# Reshaping a minibinder against a bacterial HDOD protein

The target is a bacterial HDOD domain-containing protein, and the chain shown may be just one domain of it.

Target sequence: MDAQTFFRKLDRIQEIPTLPTVALKVNKMLQDYDTSIKTLSKTIEKDQAMVSKILRLVNSAFYGFQSRINNIPHAVTILGFNTVRNAVISVSIIDTFSEKGAFEGFNVTDFWKHSVAVAVTSRYLAEKTRLAIPDESFVAGLLHDVGKVVLAQHFKEFFGQVWESMHKDDLSFYEAEKKLLPANHAQIGAHLAKRWHLPAGLIDAMRYHHAVRKTAYNLNLLISVHVADIIVNNYKIDPESESDFSVTHPEAVKLMAAELETVSDWFPNVSTEIESACDFFLEEGE

The site spans helices and loops, mixing aromatic side chains with acidic patches. The binder is a helical miniprotein of 85 residues.

Starting binder: SKEEWEYAKKLVRRILGYVIEAYKYAKSGNYKKAKGNLEKAKKEFEKEKDKLPPKLREKLEEAFNEGDIKELKRIAKKWVYKQPY

Predicted complex (target, then binder):
């Protein structure tokens, strides 16, 4: 099967999760620079469940805010448009992809724990380096691997072939995909992100997180996710030994050399934030 | 087969246990105990290496031949704790 046939099949699957109508509309509104607080707030307020989840998120210890935020217009005024949009996306995507009959070897909860870890780490790197917008980096990290859920739930034969090859050939998921599949999880994720009307920078961060391109729409956002993904995966395997960052793209090494050299100094504190975020996002998603 | 997978995982976990001990002793400067644990890891590997997937066996054999404790730890840990994410 070639890539064109694969994406035609993907587009015909009605059960492929899509963002709630509110989230899609919010994404479109923020592509227009003229969006007002009032218009955005009215759109979000049509969905009471989303309002409740957004307010809990922005008031959580994860955000560390001193004042209680009581309503959506207040949240937009205090936190800004992009932060509220990113909260809407974050709440929507985890609920959309929560527990479904996936390939037996794929644990959806553990997948989201990894995705949250990359999101928090990407936000930290963006904030510390000032190379990218922290809240945007969080969303990009959260979404970067969503194509794997699509493979696990809707293309189980392909997922099974990749899983087997990872062990038999001692390959990463990405390396096995390149060998076996007509399209990889990063391409699938980018395809979905385009259908969800996400900004071009987020789409490119998802598309290229394993194959950095200097022509990407928001290169620094992409680099934040790329480095965060590598650090989280490396630290998960061996937090106590010397880190192996040899797969890091040269441009990422150039921009984040200090952070890469000192991961053992700062990542333990970030790990505490990851645990807090997982408690919020995964416990709340029940 | 599922039985072959579980057997291979148990074997690699035993090897990794000795490699982790060898690594810890090497870091503390106890090179005699580091070498002793590395030899135990090698004995487990040589005993049943044909039960391992060919590519993993090849990588472990090369690392054992070089006495590279860090590489042994990296290879074994990466393989046994492989996740699709």
């Amino acid at each position: 099967m070639d890539a064109q046939t694969f994406f035609r099949k993907l587009d015909r699957i009605q059960e492929i999760p899509t963002l709630p109508t509110v989230a899609l509309k919010v994404n479109k509104m923020l592509q227009d620079y003229d969006t007002s607080i009032k218009t955005l707030s009215k759109t979000i307020e049509k969905d009471q469940a989303m309002v409740s989840k957004i307010l809990r998120l922005v008031n959580s210890a994860f955000y560390g805010f001193q004042s209680r935020i009581n309503n959506i217009p207040h949240a937009v005024t205090i936190l800004g448009f992009n932060t509220v949009r990113n909260a809407v996306i974050s709440v929507s995507i985890i609920d959309t992809f929560s527990e479904k009959g996936a390939f037996e070897g794929f644990n959806v909860t553990d997948f989201w724990k990894h995705s949250v870890a990359v999101a928090v780490t990407s936000r930290y790197l963006a904030e510390k380096t000032r190379l990218a917008i922290p809240d945007e980096s969080f969303v990009a990290g959260l979404l970067h691997d969503v194509g794997k859920v699509v493979l696990a739930q809707h293309f189980k034969e392909f997922f099974g072939q990749v899983w087997e090859s990872m062990h038999k050939d001692d390959l990463s998921f990405y390396e096995a995909e390149k060998k076996l599949l007509p399209a990889n999880h990063a391409q699938i994720g980018a395809h979905l992100a385009k259908r969800w009307h996400l900004p071009a920078g987020l789409i490119d961060a998802m598309r290229y997180h394993h194959a950095v391109r200097k022509t990407a729409y928001n290169l620094n956002l992409l680099i934040s996710v790329h480095v965060a993904d590598i650090i989280v995966n490396n630290y998960k395997i061996d937090p106590e030994s010397e880190s192996d960052f040899s797969v890091t793209h040269p441009e990422a090494v150039k921009l984040m050399a200090a952070e890469l050299e000192t991961v053992s100094d700062w990542f333990p504190n970030v790990s505490t934030e990851i645990e807090s975020a997982c408690d919020f996002f995964l416990e709340e998603g029940e | 087969s599922k039985e072959e997978w579980e057997y291979a995982k148990k074997l690699v976990r035993r090897i990794l246990g000795y490699v982790i001990e060898a690594y810890k002793y090497a870091k503390s400067g106890n090179y005699k105990k580091a070498k002793g644990n590395l030899e135990k890891a090698k004995k487990e590997f040589e005993k049943e290496k044909d039960k391992l997937p060919p590519k993993l066996r090849e990588k472990l054999e090369e690392a054992f031949n070089e006495g590279d404790i860090k590489e042994l730890k990296r290879i074994a840990k990466k393989w046994v704790y492989k996740q699709p994410y």

All structures and effects on binding here are computed, not measured.

At the outset, the binder's first and third helices and the loop before the third lie against target His167 to Asp170. Its fourth helix reaches target Ile237 and Asp238, and its tail rests among the target's aromatics. Every swap is in the binder, made on the best design so far and compared with it.

## K9L + Q83F

The K9L + Q83F candidate is predicted to bind far more weakly. Binder Lys9 only grazes target His167, as Gln83 does target Trp163 and Met166. With both made hydrophobic, no reliable complex emerges, which such marginal contacts do not explain.

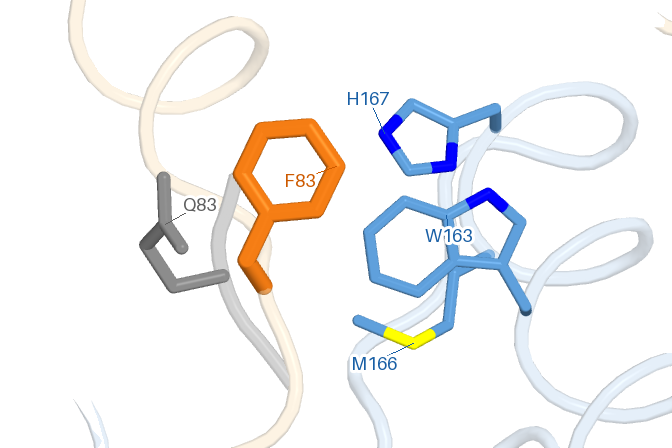
Q83F near target Trp163, Met166 and His167, with the old side chain gray, the new one orange and target residues blue. Dashes in these pictures mark polar contacts in a single prediction; the text goes by what most predictions agree on, which may be fewer bonds.

## K55V

When K55V is introduced, the modelled complex is tighter. Valine, in the third helix, packs against target Asp169 as lysine did, although binder Lys77 loses its salt bridge to target Asp238. A compact hydrophobic group may make this contact more cheaply than a flexible chain. K55V is carried forward.

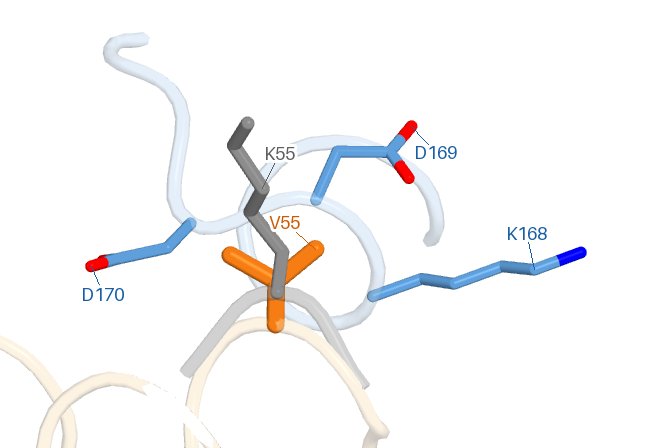
K55V beside target Lys168, Asp169 and Asp170.

## K77N

K77N is a neutral change for predicted binding and is not adopted. Asparagine, in the fourth helix, keeps the hydrogen bond to the backbone of target Ile237 but gives up lysine's packing there, apparently at little cost.

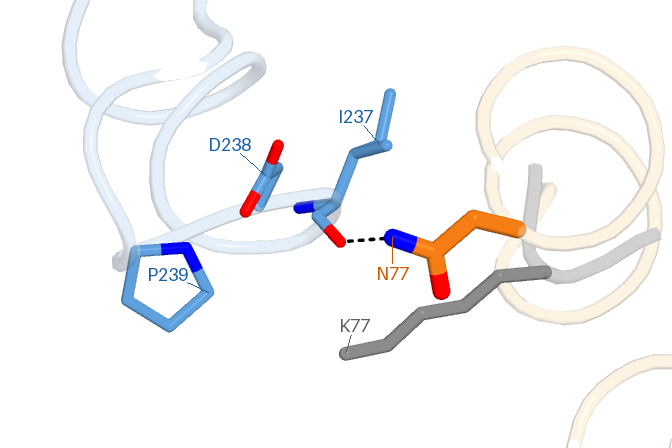
K77N beside target Ile237, Asp238 and Pro239.

## K9Q + W79I

The K9Q + W79I pair severely compromises computed affinity. Binder Lys9 scarcely reaches target His167, whereas Trp79 hydrogen-bonds to its backbone and packs against it and target Asp170. The candidate has no dependable docked structure. Losing the indole is the likelier cause, but neither swap is tested alone.

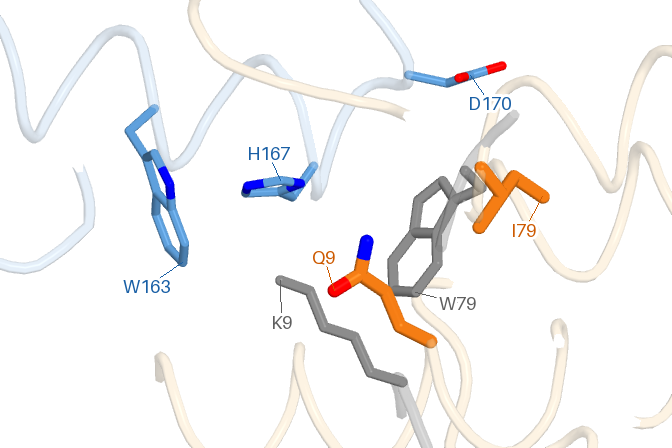
W79I + K9Q with target Trp163, His167 and Asp170.

## W79Y + P84I

For W79Y + P84I, predicted binding is on par with the best design so far, which stands. Tyr79 hydrogen-bonds to target His167 but lacks tryptophan's packing. In the tail, Pro84 nestles among target Phe106, Phe159, Trp163 and Phe173, its backbone bonded to target Lys148; Ile84 instead touches target Met166. New contacts may compensate, including binder Trp5 against target Trp163 and a bond from binder Tyr85 to the backbone of target Asn107.

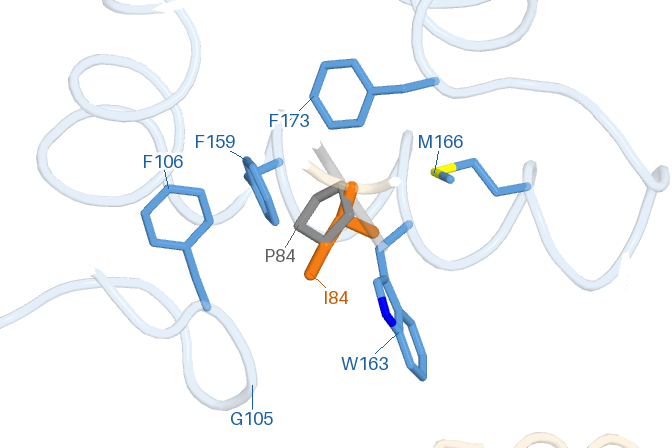
P84I with target Gly105, Phe106, Phe159, Trp163, Met166 and Phe173.

## P53D + K59H

With P53D + K59H, the modelled complex is far weaker. Binder Pro53 had rested against target Lys168, and Lys59 had paired with target Asp170; now the binder cannot be placed reliably. Trading a rigid loop residue for an acid near an acidic patch could hurt, as could losing the positive charge.

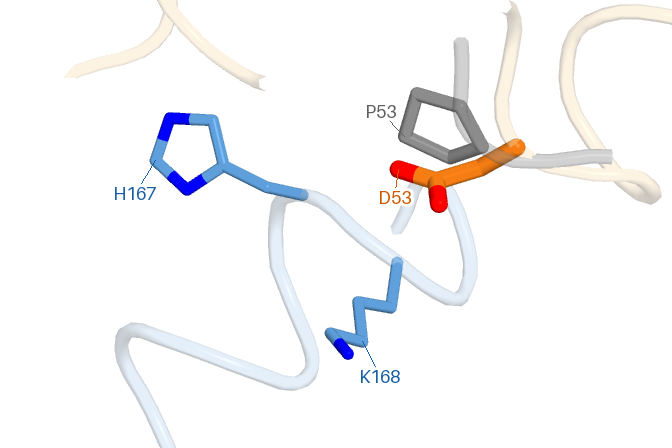
P53D beside target His167 and Lys168.

## K82Y

Introduced alone, K82Y is a major setback for predicted binding. Lys82, at the base of the tail, packs against target Met166, His167 and Asp170, forms a salt bridge with that aspartate and hydrogen-bonds to the backbone of target Leu171. Tyrosine yields no convincing complex, perhaps because its rigid ring cannot fit there.

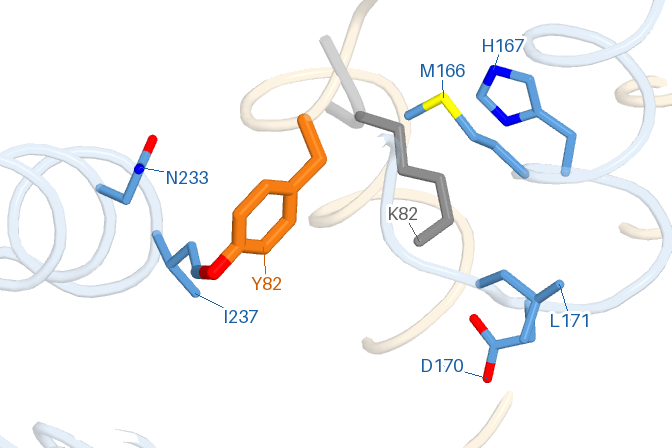
K82Y with target Met166, His167, Asp170, Leu171, Asn233 and Ile237.

## Y85T

The Y85T swap spares computed affinity and is not kept. The terminal tyrosine lies against target Asp110, Phe111 and His114. Threonine loses the aspartate contact but hydrogen-bonds to target Lys236, so the ring seems replaceable.

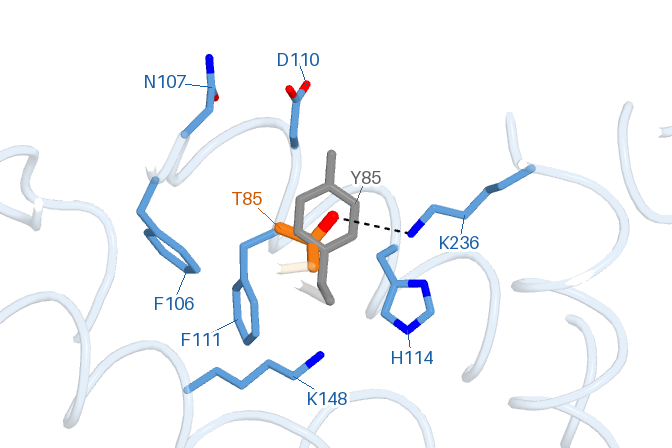
Y85T with target Phe106, Asn107, Asp110, Phe111, His114, Lys148 and Lys236.

## K77L

The K77L candidate is expected to bind about as well as the best design so far, so lysine stays. Leucine cannot make the side-chain hydrogen bond to target Ile237, but packs against it and target Asp238. Together with K77N, this suggests a permissive position.

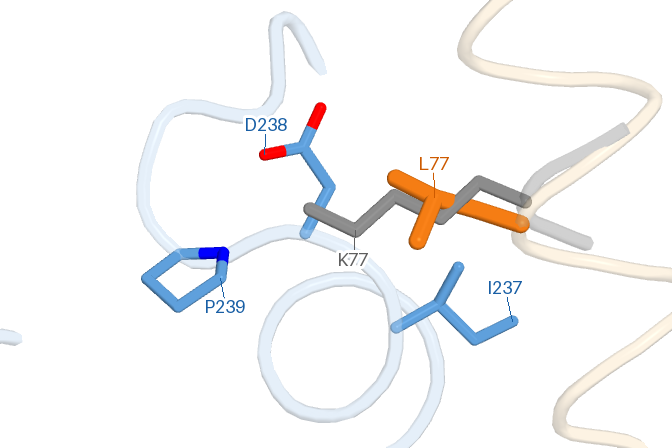
K77L beside target Ile237, Asp238 and Pro239.

## K73V + K82R

When K73V + K82R is introduced, the predicted complex is weaker. Val73 loses lysine's faint contact with target Asp238. Arg82 preserves the salt bridge to target Asp170 and the bond to Leu171, while its packing shifts from target His167 to Leu171. Binder Lys78 also leaves target Ile237, though Lys70 gains a salt bridge to target Glu242. These modest shifts do not single out a cause.

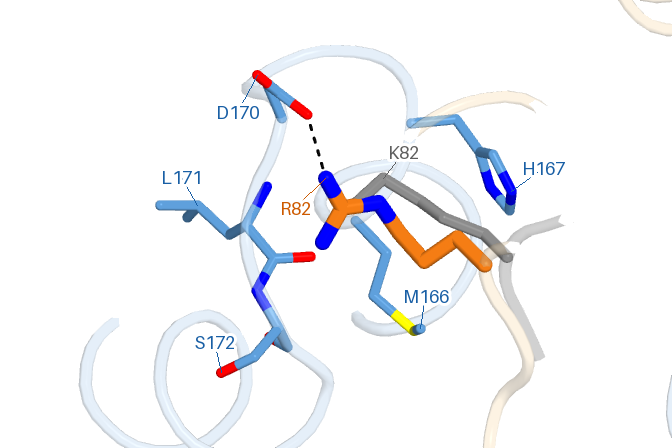
K82R with target Met166, His167, Asp170, Leu171 and Ser172.

## V55S

V55S is a large setback for modelled binding. Valine sits against target Asp169, while serine merely brushes target Lys168, Asp169 and Asp170. It probably offers too little nonpolar surface to hold this contact.

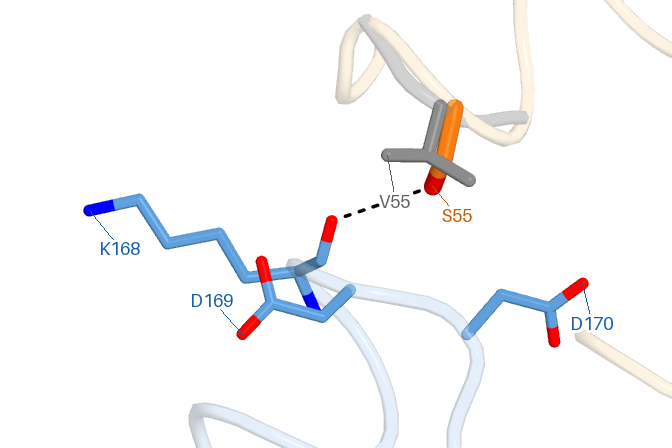
V55S beside target Lys168, Asp169 and Asp170.

## Y81N + K82N

The Y81N + K82N pair boosts predicted affinity. Tyr81 has no lasting target contact, but Asn81 hydrogen-bonds to the backbone of target Ile237. Asn82 gives up lysine's packing and salt bridge, bonding to the backbone of target Met166 and Leu171. Binder Lys77 regains its salt bridge to target Asp238, while Tyr85 leaves target His114. Short amides seem well suited to this exposed backbone, though neither can be credited alone. Both are carried forward.

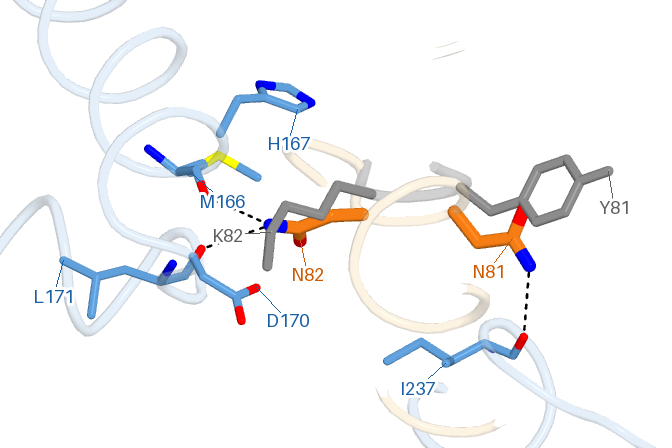
K82N + Y81N with target Met166, His167, Asp170, Leu171 and Ile237.

## W5I + K78R

For W5I + K78R, computed binding is stronger than that of the best design so far. Ile5 keeps tryptophan's packing against target Trp163 and His167, exchanging target Lys168 for Glu164. Where Lys78 leaned on target Ile237, Arg78 forms salt bridges with target Asp170 and Glu175 and bonds to the Asp170 backbone, as suits a broad guanidinium group. Binder Lys2 now meets target Trp163, and Lys9 packs against and hydrogen-bonds to target His167. Either swap could drive the gain, and both are kept.

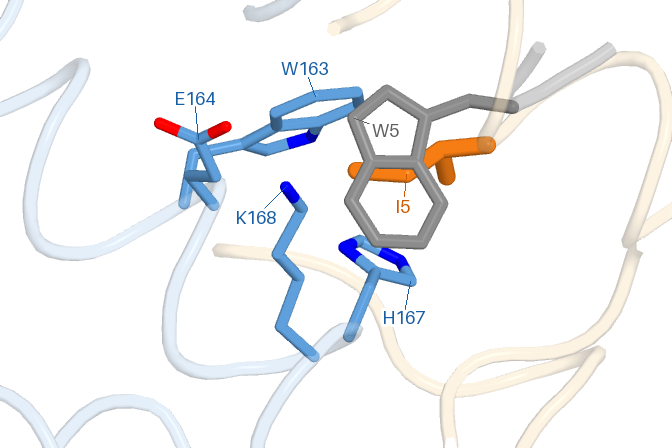
W5I with target Trp163, Glu164, His167 and Lys168.

## E6D + W79F

With E6D + W79F, the modelled complex is weaker. Asp6 loses glutamate's glancing contact with target Trp163. Phe79 still packs against target His167, but loses the hydrogen bond and the contact with target Asp170. The results at binder position 79 hint that a ring with a hydrogen-bond donor matters, though each involves a second swap.

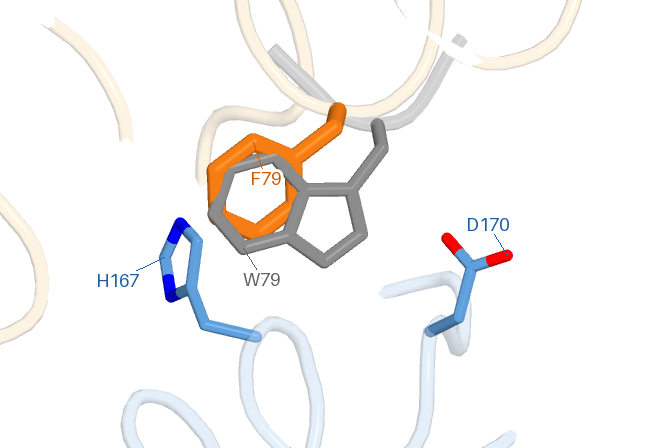
W79F beside target His167 and Asp170.

## K2L + K59F

K2L + K59F sets predicted binding back. Leu2 keeps lysine's packing against target Trp163 and adds target Glu104, but Phe59 hardly reaches target Asp170, where lysine made a salt bridge. That lost charge pair is a plausible, unisolated cause.

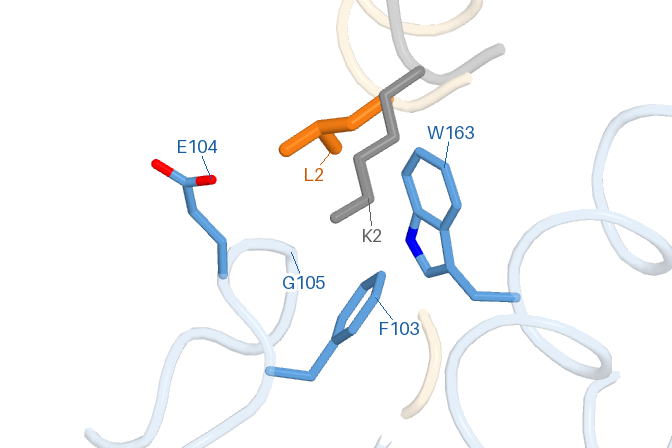
K2L with target Phe103, Glu104, Gly105 and Trp163.

## N81Q + Y85H

The N81Q + Y85H pair compromises computed affinity. The longer Gln81 loses asparagine's packing and backbone bond at target Ile237, although binder Lys77 picks up such a bond. His85 stays against target Asp110 and Phe111, but loses tyrosine's contact with target Phe106 and hydrogen bonds to target Asp110 and Lys236. Threonine's earlier tolerance at the terminus points tentatively toward Gln81.

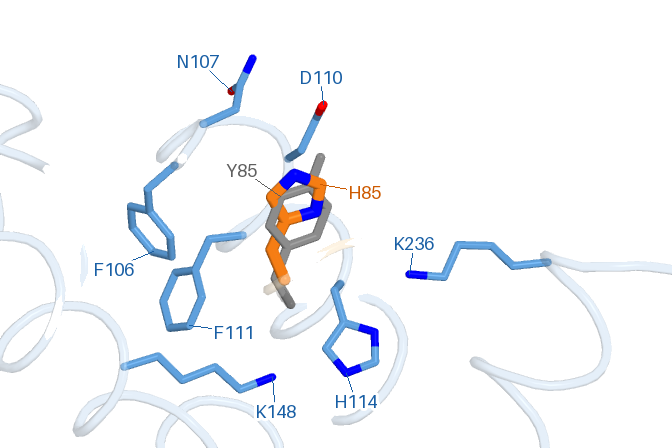
Y85H with target Phe106, Asn107, Asp110, Phe111, His114, Lys148 and Lys236.

## V55R

The V55R candidate is predicted to bind more weakly. Arginine loses valine's packing against target Asp169 and only skims target Lys168 to Asp170, forming no salt bridge. As with lysine and serine, the comparison suggests that compact nonpolar bulk suits this position better.

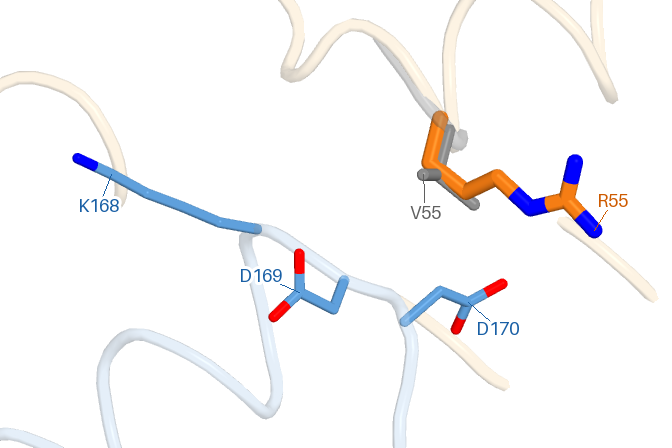
V55R beside target Lys168, Asp169 and Asp170.

## What this target wants from a binder

The best design overall carries W5I + K55V + K78R + Y81N + K82N. It is predicted to bind far better than the starting binder, with a confidently modelled interface.

Final binder: SKEEIEYAKKLVRRILGYVIEAYKYAKSGNYKKAKGNLEKAKKEFEKEKDKLPPVLREKLEEAFNEGDIKELKRIAKRWVNNQPY

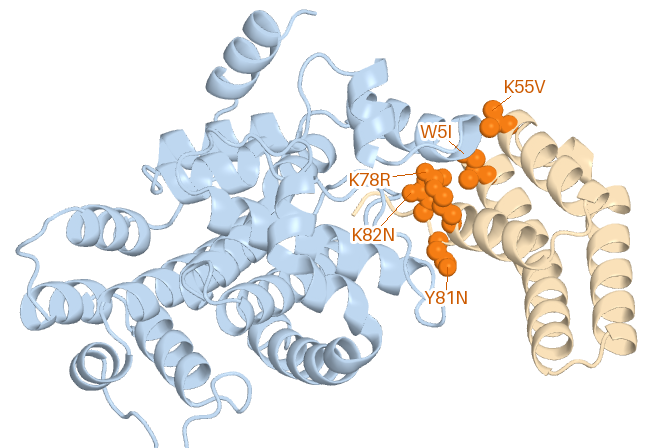
The whole final complex, with the target pale blue, the binder pale orange and side chains that differ from the start as orange spheres.

The predictions favor a binder that grips the target from Trp163 to Glu175. The clearest preference is valine at binder position 55, against target Asp169. Paired swaps also support Ile5 against target Trp163 and His167, a hydrogen-bonding aromatic such as Trp79 at target His167, and the positive charges of Lys59 and Arg78 at target Asp170. Short amides at binder positions 81 and 82 are favored together, reaching the backbone of target Ile237 and Leu171.

Binder Pro84 and Tyr85 occupy the target's aromatic patch, although alternatives at both appear tolerable, as they do at binder position 77. The predictions argue against serine or long basic side chains at binder position 55 and tyrosine at 82. Less directly, they discourage removing the charge at 59 or the donor at 79, or lengthening the amide at 81.